Editing a minibinder against a PaaI family thioesterase

The target was a PaaI family thioesterase from Pseudonocardiaceae.

Target sequence: MSQQAPSLFEPLAEYGAGTADYEKLREITNSMVPFSVHVGVQITEIGPERAVAEIPAEDTMNNHMGSVHAGALFLAADIANGSAFVGAMAARLASVTRFVVRESRCTFLKPAFGRIRAIATVDERIVSDVLSRNSTEKFDIDTKALCYNDNDVLVAKFSFDCVCNIAAD

Starting binder: GFVRVADLTPDEQIAHAIFRIFFLMHPPDDAEDVADAFYELVTSGESDEDVLAGYSEEDAAEALALAEQFDRQFRKFLPRMRS

Predicted structure:
Amino acid sequence: MSQQAPSLFEPLAEYGAGTADYEKLREITNSMVPFSVHVGVQITEIGPERAVAEIPAEDTMNNHMGSVHAGALFLAADIANGSAFVGAMAARLASVTRFVVRESRCTFLKPAFGRIRAIATVDERIVSDVLSRNSTEKFDIDTKALCYNDNDVLVAKFSFDCVCNIAAD
Amino acid sequence: GFVRVADLTPDEQIAHAIFRIFFLMHPPDDAEDVADAFYELVTSGESDEDVLAGYSEEDAAEALALAEQFDRQFRKFLPRMRS
Repeated sequence: MSQQAPSLFEPLAEYGAGTADYEKLREITNSMVPFSVHVGVQITEIGPERAVAEIPAEDTMNNHMGSVHAGALFLAADIANGSAFVGAMAARLASVTRFVVRESRCTFLKPAFGRIRAIATVDERIVSDVLSRNSTEKFDIDTKALCYNDNDVLVAKFSFDCVCNIAAD
Repeated sequence: GFVRVADLTPDEQIAHAIFRIFFLMHPPDDAEDVADAFYELVTSGESDEDVLAGYSEEDAAEALALAEQFDRQFRKFLPRMRS
């Protein structure tokens, strides 16, 4: 079968199947992006099915109209997207050789005020399929992030066309 | 050389993987060969010469520049995990 070069990091950097420490993933990931750390956008949840990033209710997040700046919305959606991928692929993070966002699309639905939660999800079917096999492969993965205010009103939505390369163990 | 992944704690190895994923999420040029070379440079523990021998001179130079930047940034991050 596959005699691909063994992954040098397989025994070193992966959680066992079904045993990922998602709070540890959140803690690690939350402190990683200097721009996000600087402005105070926080990753508040990483799980196998979704991740959440929060924009604080602070004037420094606002545009000149007093609503949350589109740049802050993108930052929150983007890091939530990467975090959702991390959570979904937790069993094989060390084997991921490439994860690229080829295109991002945003629709602004309503003015965003106050604290905003960007909730990102990945296509679970493609992730489950990939994790069920040990192969060197490239796959497309669609993701999205939905931005809600404190009244649970959807204020913006993002979609991400991503590609992932993964190496066999 | 670059940080040796095998010398990191388990949590630091996980951080290295996540840092690598976020590092290349928005590349200015989506070149698979450059990404492959970069990955091997920062994860394999192999010499730069051995890793880069299979790549064009242009791709090798770009991957090495990326690996050097990655290593600098990861080394800045690493103390946060140790405090």

Every structure and binding outcome here was computed, and none was measured in an experiment.

The first step applied D11E+Q13Y to the starting binder, which served as the template. In the binder's first helix, Asp11 formed a salt bridge with target Lys24, while Gln13 had no stable contact. Predicted binding was far weaker, and the edits were dropped. The model could not place the variant reliably. Glutamate kept the negative charge, so its extra length or the bulk of tyrosine may have been responsible.

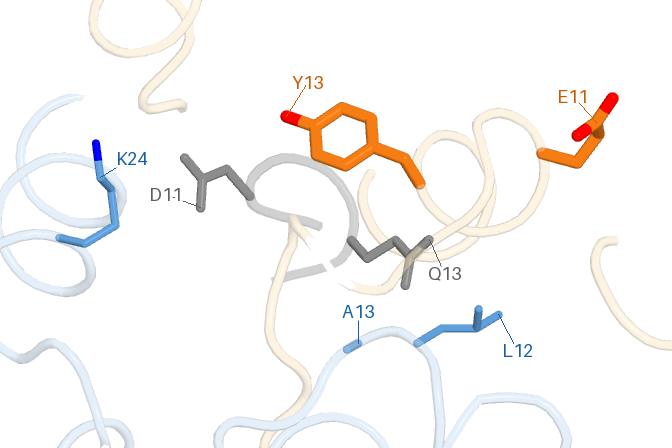
Q13Y+D11E laid onto the template's pose, with old side chains in gray, new ones in orange, and target Leu12, Ala13 and Lys24 in blue. Throughout, dashed lines are the polar contacts of just the one model drawn; the discussion ignores those that don't recur across predictions.

Next came I14L+A31S. Binder Ile14, in the first helix, rested on target Ile28, and binder Ala31 sat in a loop without a lasting contact. The pair was predicted to be beneficial and became the template. Leu14 reached target Leu25 as well as Ile28, while the new serine remained unengaged. Both target side chains suit a nonpolar partner, but the extra contact alone did not establish the cause.

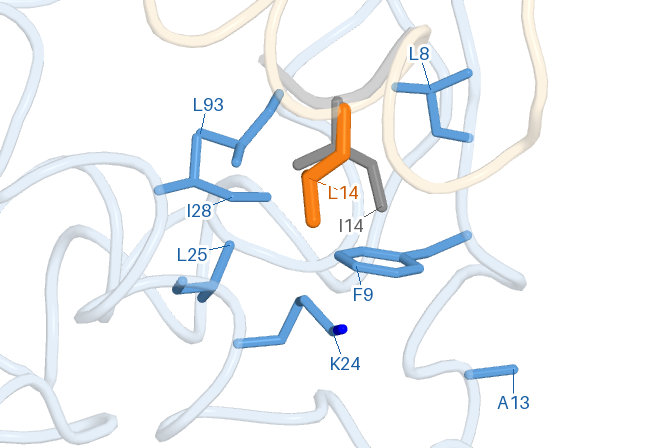
I14L near target Lys24, Leu25 and Ile28.

In I18V+I21L+D36N, binder Ile18 had lain against target Thr29, Met32 and Val86, and binder Ile21 against Phe85, Val96 and Phe99. Asp36, in the binder's second helix, only grazed target Thr97. The edits were predicted to be neutral and were not kept. Val18 retained the same partners, Leu21 traded Val96 for Val86, and Asn36 made no stable contact. This hydrophobic patch apparently tolerated swaps among similar aliphatic side chains.

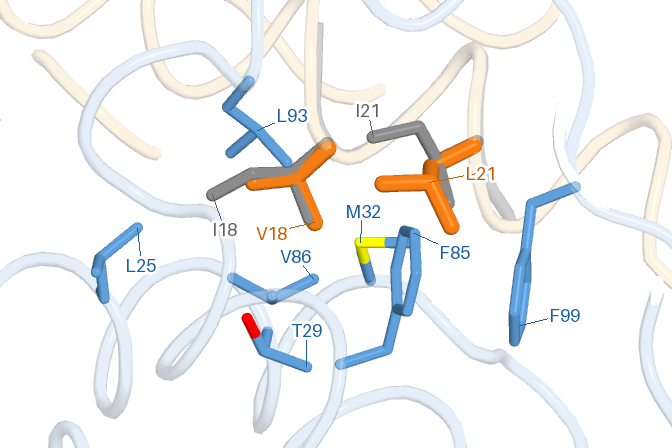
I18V+I21L among target Thr29, Met32, Phe85, Val86 and Phe99.

The fourth step was Y39F+F77M+P79A. Binder Tyr39, in the second helix, touched target Thr97 and hydrogen-bonded to the backbone of Ala94. In the binder's fourth helix, Phe77 covered target Ser31 and Met32, and Pro79 had no regular partner. The variant outperformed the template in silico and replaced it. Phe39 kept only Thr97, Met77 kept only Met32, and binder Leu14 gained target Tyr15. These contacts did not readily explain the gain, though removing a proline may have steadied the helix.

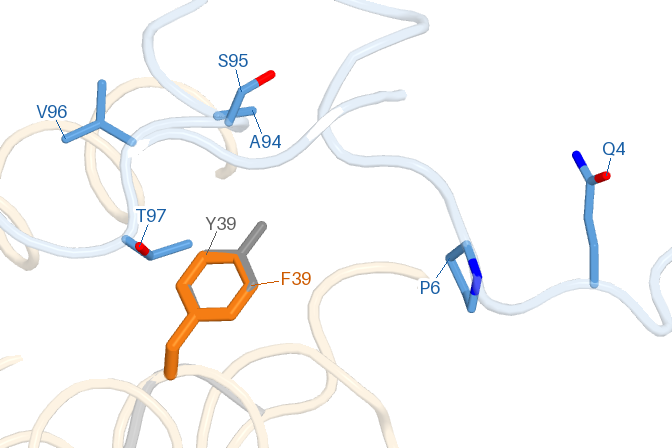
Y39F beside target Ala94, Val96 and Thr97.

R20Y+F22Q+A35I followed. Binder Arg20 hydrogen-bonded to the target backbone at Ala94 and Val96, binder Phe22 nestled against Thr29, Val33 and Gly82, and binder Ala35 touched Arg98. By the model, the variant was much less likely to bind, so the template stayed. Tyr20 bonded to the backbone of target Thr97 instead, Ile35 stayed on Arg98, and Gln22 merely brushed its surroundings. Losing an aromatic ring from a largely nonpolar site was a plausible cause, as was losing the arginine.

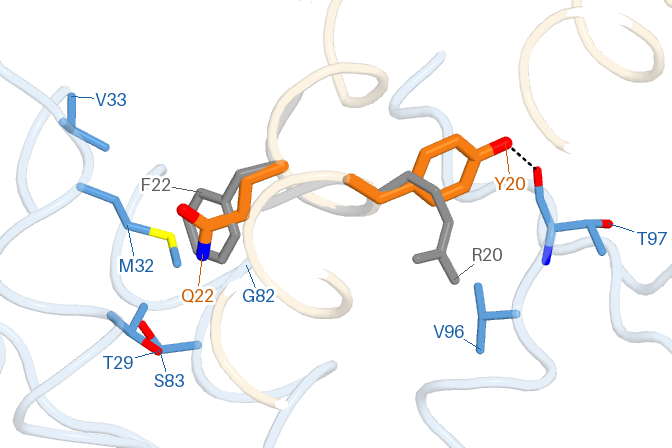
F22Q+R20Y with target Thr29, Val33, Gly82, Val96 and Thr97.

Step six, I21E+F22R, changed neighbors in the binder's first helix. Ile21 had contacted target Phe85, Val96 and Phe99, and Phe22 had contacted target Thr29, Val33 and Gly82. The pair was computed to be highly unfavorable and was discarded. No dependable complex emerged, probably because burying charges on this greasy surface would strip away their water with little in return.

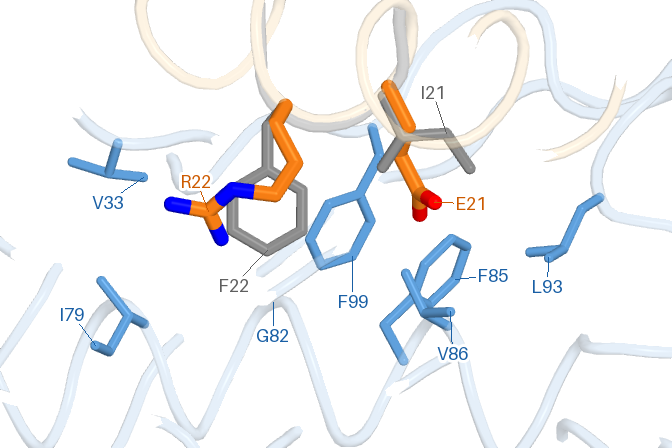
F22R+I21E laid onto the template's pose, near target Val33, Gly82, Phe85 and Phe99.

A6I+A15I enlarged binder Ala6, a loop residue with no consistent contact, and binder Ala15, which skimmed target Ile28 and Met32 from the first helix. Predicted binding was weaker, and the template was retained. Ile6 found no partner, while Ile15 settled onto both target residues. However, binder Asp11 lost its packing against target Lys24, and binder Glu32 its hydrogen bond to target Asn165. The added bulk may have nudged the binder out of position.

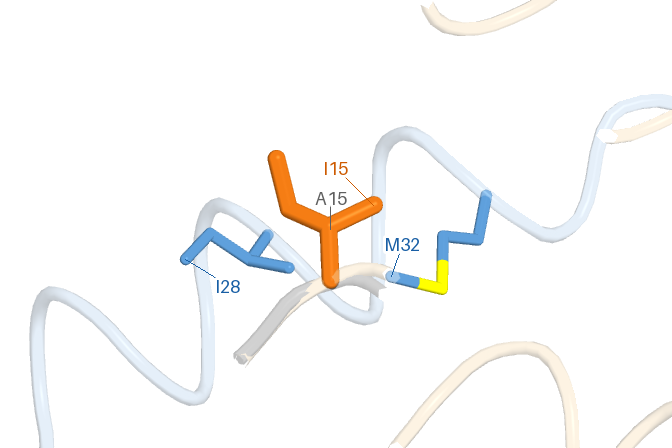
A15I facing target Ile28 and Met32.

The eighth step combined I18P+L24Y+E32R. Binder Ile18 met target Ile28, Thr29, Met32 and Val86, while binder Leu24 lightly touched Thr97, Phe99 and Val100. Glu32, in the binder's second helix, formed salt bridges with target Arg98 and Lys138 and a hydrogen bond with Asn165. The set was predicted to be strongly deleterious and was rejected. With no trustworthy pose, the cause was uncertain: proline could have disrupted the helix, and arginine would have faced like charges.

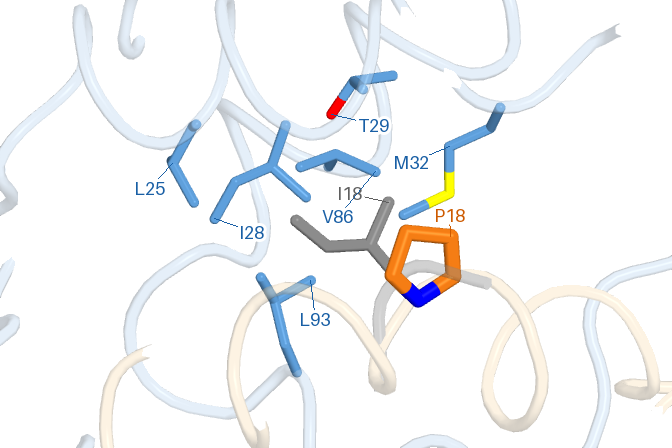
I18P laid onto the template's pose, near target Ile28, Thr29, Met32 and Val86.

Then came A17V+P27Y+M77F. Ala17, in the binder's first helix, touched target Leu93, loop residue Pro27 lay on target Val100, and binder Met77 rested on target Met32. This variant was more likely to bind, by the model, and became the template. Val17 added target Leu12 and Ala94, Phe77 recovered Ser31, and Tyr27 only grazed Val100. Binder Asp29 also gained salt bridges to target Arg98 and Arg102. Fuller packing or a rearranged loop could have helped, but no edit was isolated.

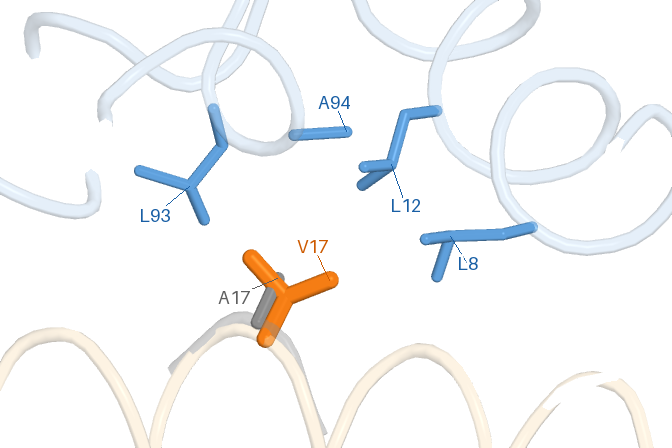
A17V near target Leu12, Leu93 and Ala94.

V17A+A35S removed the binder valine that spanned target Leu12, Leu93 and Ala94, and changed the alanine beside target Arg98. Predicted binding was essentially unchanged, and the template stood. Ala17 kept only Leu93, and Ser35 still touched Arg98. Valine's wider reach therefore seemed unlikely to explain the preceding gain by itself.

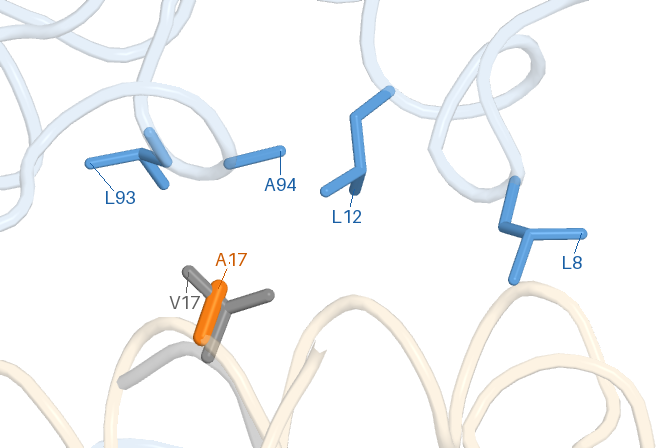
V17A with target Leu8, Leu12, Leu93 and Ala94.

Step eleven was L14I+M25T+E32M. Binder Leu14 contacted target Leu12, Tyr15, Leu25 and Ile28. Binder Met25, in a loop, lay on target Phe99 and Val101 and made a backbone hydrogen bond with the latter, while binder Glu32 paired with Arg98, Lys138 and Asn165. The variant underperformed by a wide margin in silico and was set aside. Ile14 touched target Pro11, Leu12 and Ile28, and Thr25 preserved the methionine's contacts. The new methionine at 32 reached target Arg98 and Asn165 but could form no salt bridges, making the lost charge a likely contributor.

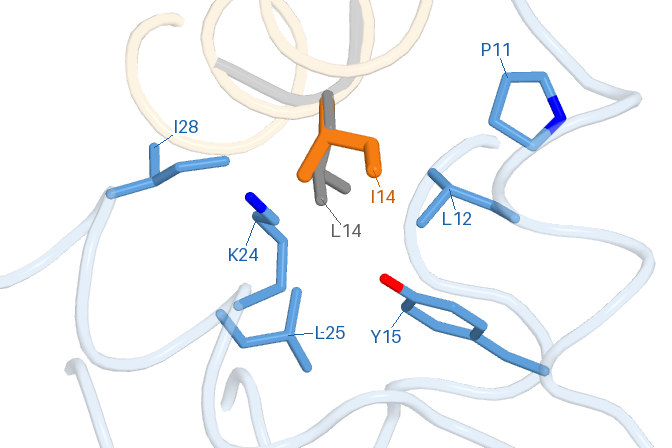
L14I among target Pro11, Leu12, Tyr15, Leu25 and Ile28.

F22S+H26N replaced the binder ring lying on target Thr29, Val33 and Gly82, along with the loop histidine that hydrogen-bonded to target Asp78. The model rated the variant far less likely to bind, and it was not carried forward. Its placement was unreliable. Serine probably left a nonpolar space unfilled, and asparagine may not have reproduced the histidine's bond.

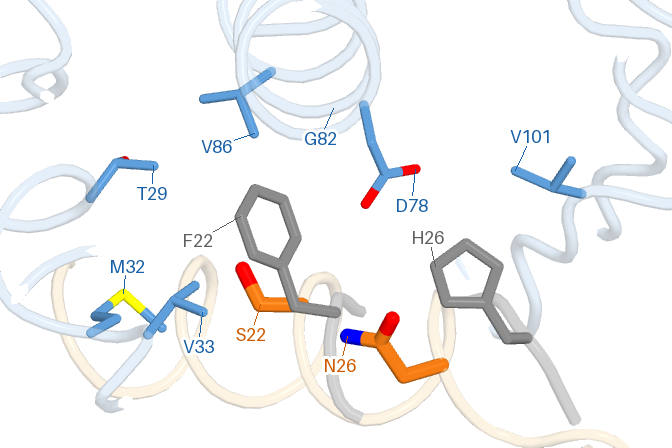
F22S+H26N near target Thr29, Val33, Asp78 and Gly82.

In D29S+F39K, the binder gave up the loop aspartate paired with target Arg98 and Arg102, and the phenylalanine on target Thr97. The combination was computed to be neutral, leaving the template in place. Ser29 scarcely reached Arg98, while Lys39 kept Thr97 and hydrogen-bonded to the backbone of target Ala94, as did binder Arg20. Either the aspartate's salt bridges mattered little or the new bonds compensated.

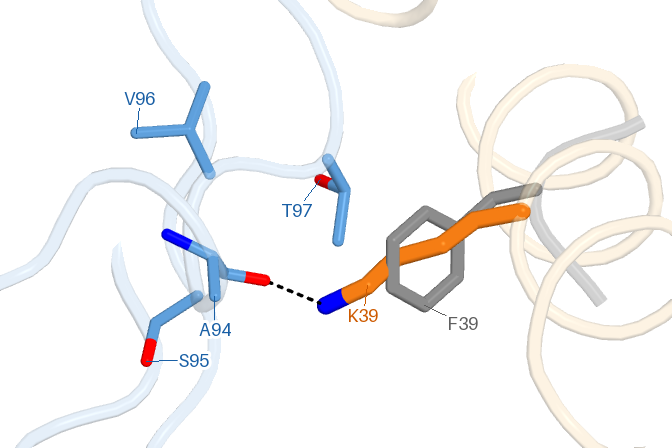
F39K beside target Ala94, Val96 and Thr97.

The fourteenth step was V5I+M25F+E32K. Binder Val5, in a loop, touched target Leu8, binder Met25 lay on Phe99 and Val101, and binder Glu32 engaged Arg98, Lys138 and Asn165. The edits were predicted to be severely deleterious and were dropped. Ile5 kept Leu8, and Phe25 kept the backbone bond while adding target Gly82. Lys32 made only glancing contact with Arg98 and Asn165. Charge reversal was the clearest suspect, although position 25 had again changed alongside it.

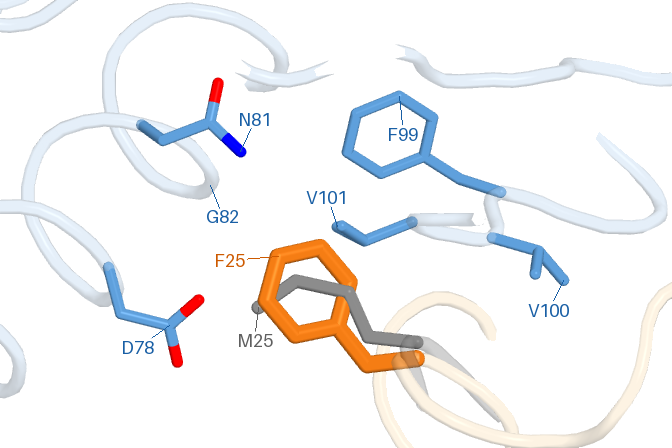
M25F near target Gly82, Phe99 and Val101.

Q13R+V17A+Q69R altered binder Gln13, by now touching target Leu8, and binder Val17, on Leu12, Leu93 and Ala94. Gln69, in the binder's fourth helix, had no stable partner. The variant performed on par with the template in silico and was not adopted. Arg13 brushed target Pro6 and Pro11, Ala17 retained Leu93, and Arg69 stayed unengaged. Once more, a small side chain seemed sufficient at 17.

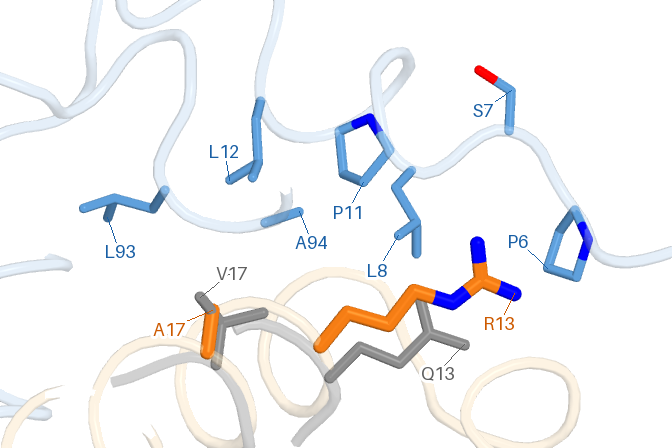
V17A+Q13R with target Pro6, Leu8, Pro11, Leu12 and Leu93.

Step sixteen tried L14I+Y27M+G54P. Binder Leu14 sat against target Leu12, Tyr15, Leu25 and Ile28, binder Tyr27 skimmed Val100, and Gly54, in the binder's third helix, had no lasting contact. Predicted binding held level, so the template remained. Ile14 exchanged Tyr15 and Leu25 for Pro11, and Met27 and Pro54 engaged no more than their predecessors. Isoleucine thus appeared acceptable at 14, pointing to M25T or E32M for the loss in step eleven.

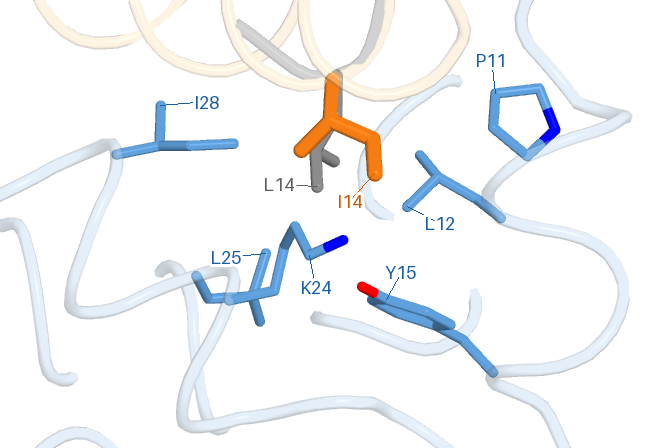
L14I beside target Pro11, Leu12, Tyr15 and Ile28.

L14Y+I18W+I21Y put aromatic rings along the binder's first helix. Leu14 had touched target Leu12, Tyr15, Leu25 and Ile28; Ile18, target Thr29 and Met32; and Ile21, target Phe85, Leu93, Val96 and Phe99. The change was computed to be very unfavorable and was rejected. The model found no convincing arrangement, perhaps because the rings together overfilled a surface suited to smaller side chains.

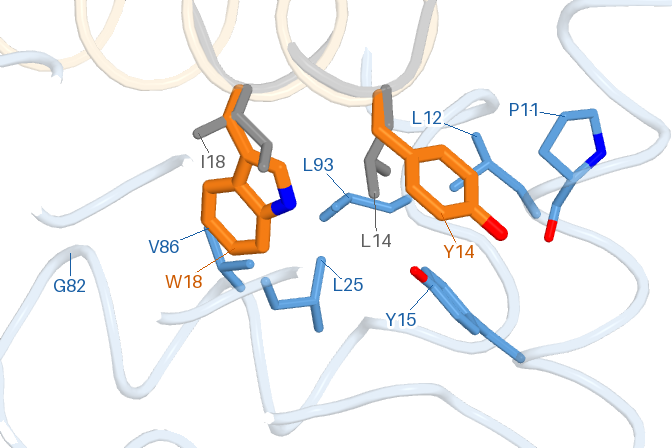
I18W+L14Y laid onto the template's pose, near target Leu12, Tyr15, Leu25 and Val86.

L14I+F19A+E46R revisited binder Leu14, on target Leu12, Tyr15, Leu25 and Ile28. It also changed binder Phe19, on target Met32, and Glu46, a binder loop residue without a regular partner. The edits were predicted to be neutral and were not kept. Ile14 again met Pro11, Leu12 and Ile28, Ala19 still touched Met32, and Arg46 found no partner. The ring at 19 appeared dispensable.

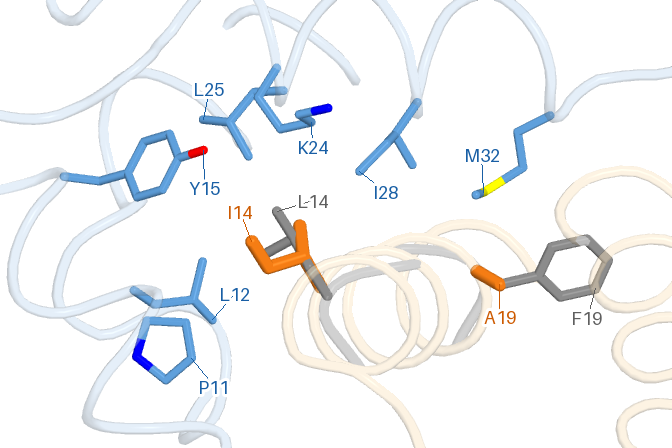
L14I+F19A with target Leu12, Ile28 and Met32.

The best design was therefore the template from step nine, carrying I14L+A17V+P27Y+A31S+Y39F+P79A, with position 77 back at its original phenylalanine. Its interface was modelled with confidence, and its predicted binding was far stronger than that of the starting binder.

Final binder: GFVRVADLTPDEQLAHVIFRIFFLMHYPDDSEDVADAFFELVTSGESDEDVLAGYSEEDAAEALALAEQFDRQFRKFLARMRS

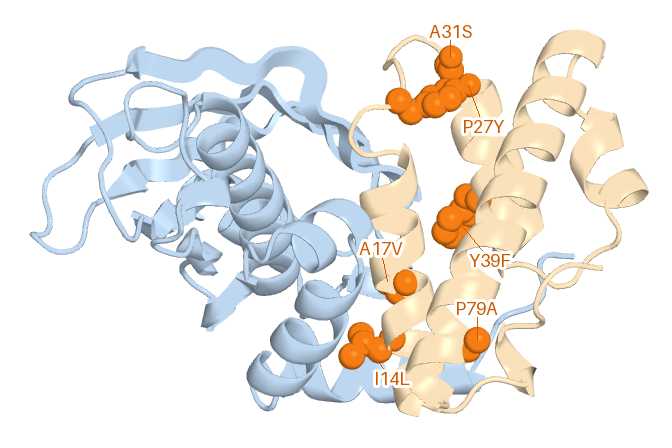
The final complex, with the target in pale blue, the binder in pale orange, and side chains that differ from the start as orange spheres.

For this target, the predictions favored a helix with medium-sized aliphatic side chains at binder positions 14, 18 and 21, facing target Leu12, Ile28, Met32, Phe85 and Phe99. They also favored phenylalanine at 22, against target Thr29, Val33 and Gly82. Binder positions 17, 19, 27, 29 and 39 accepted alternatives.

Around that core, the favored designs kept binder Glu32 opposite target Arg98 and Lys138, Asp11 opposite Lys24, and His26 beside Asp78, with Arg20 and Met25 bonding to the target backbone. These preferences were inferred from combined edits, so their individual weights remained uncertain. The predictions argued against polar or charged residues at 21 and 22, proline at 18, several bulky rings crowded into the first helix, and any loss of the negative charge at 32.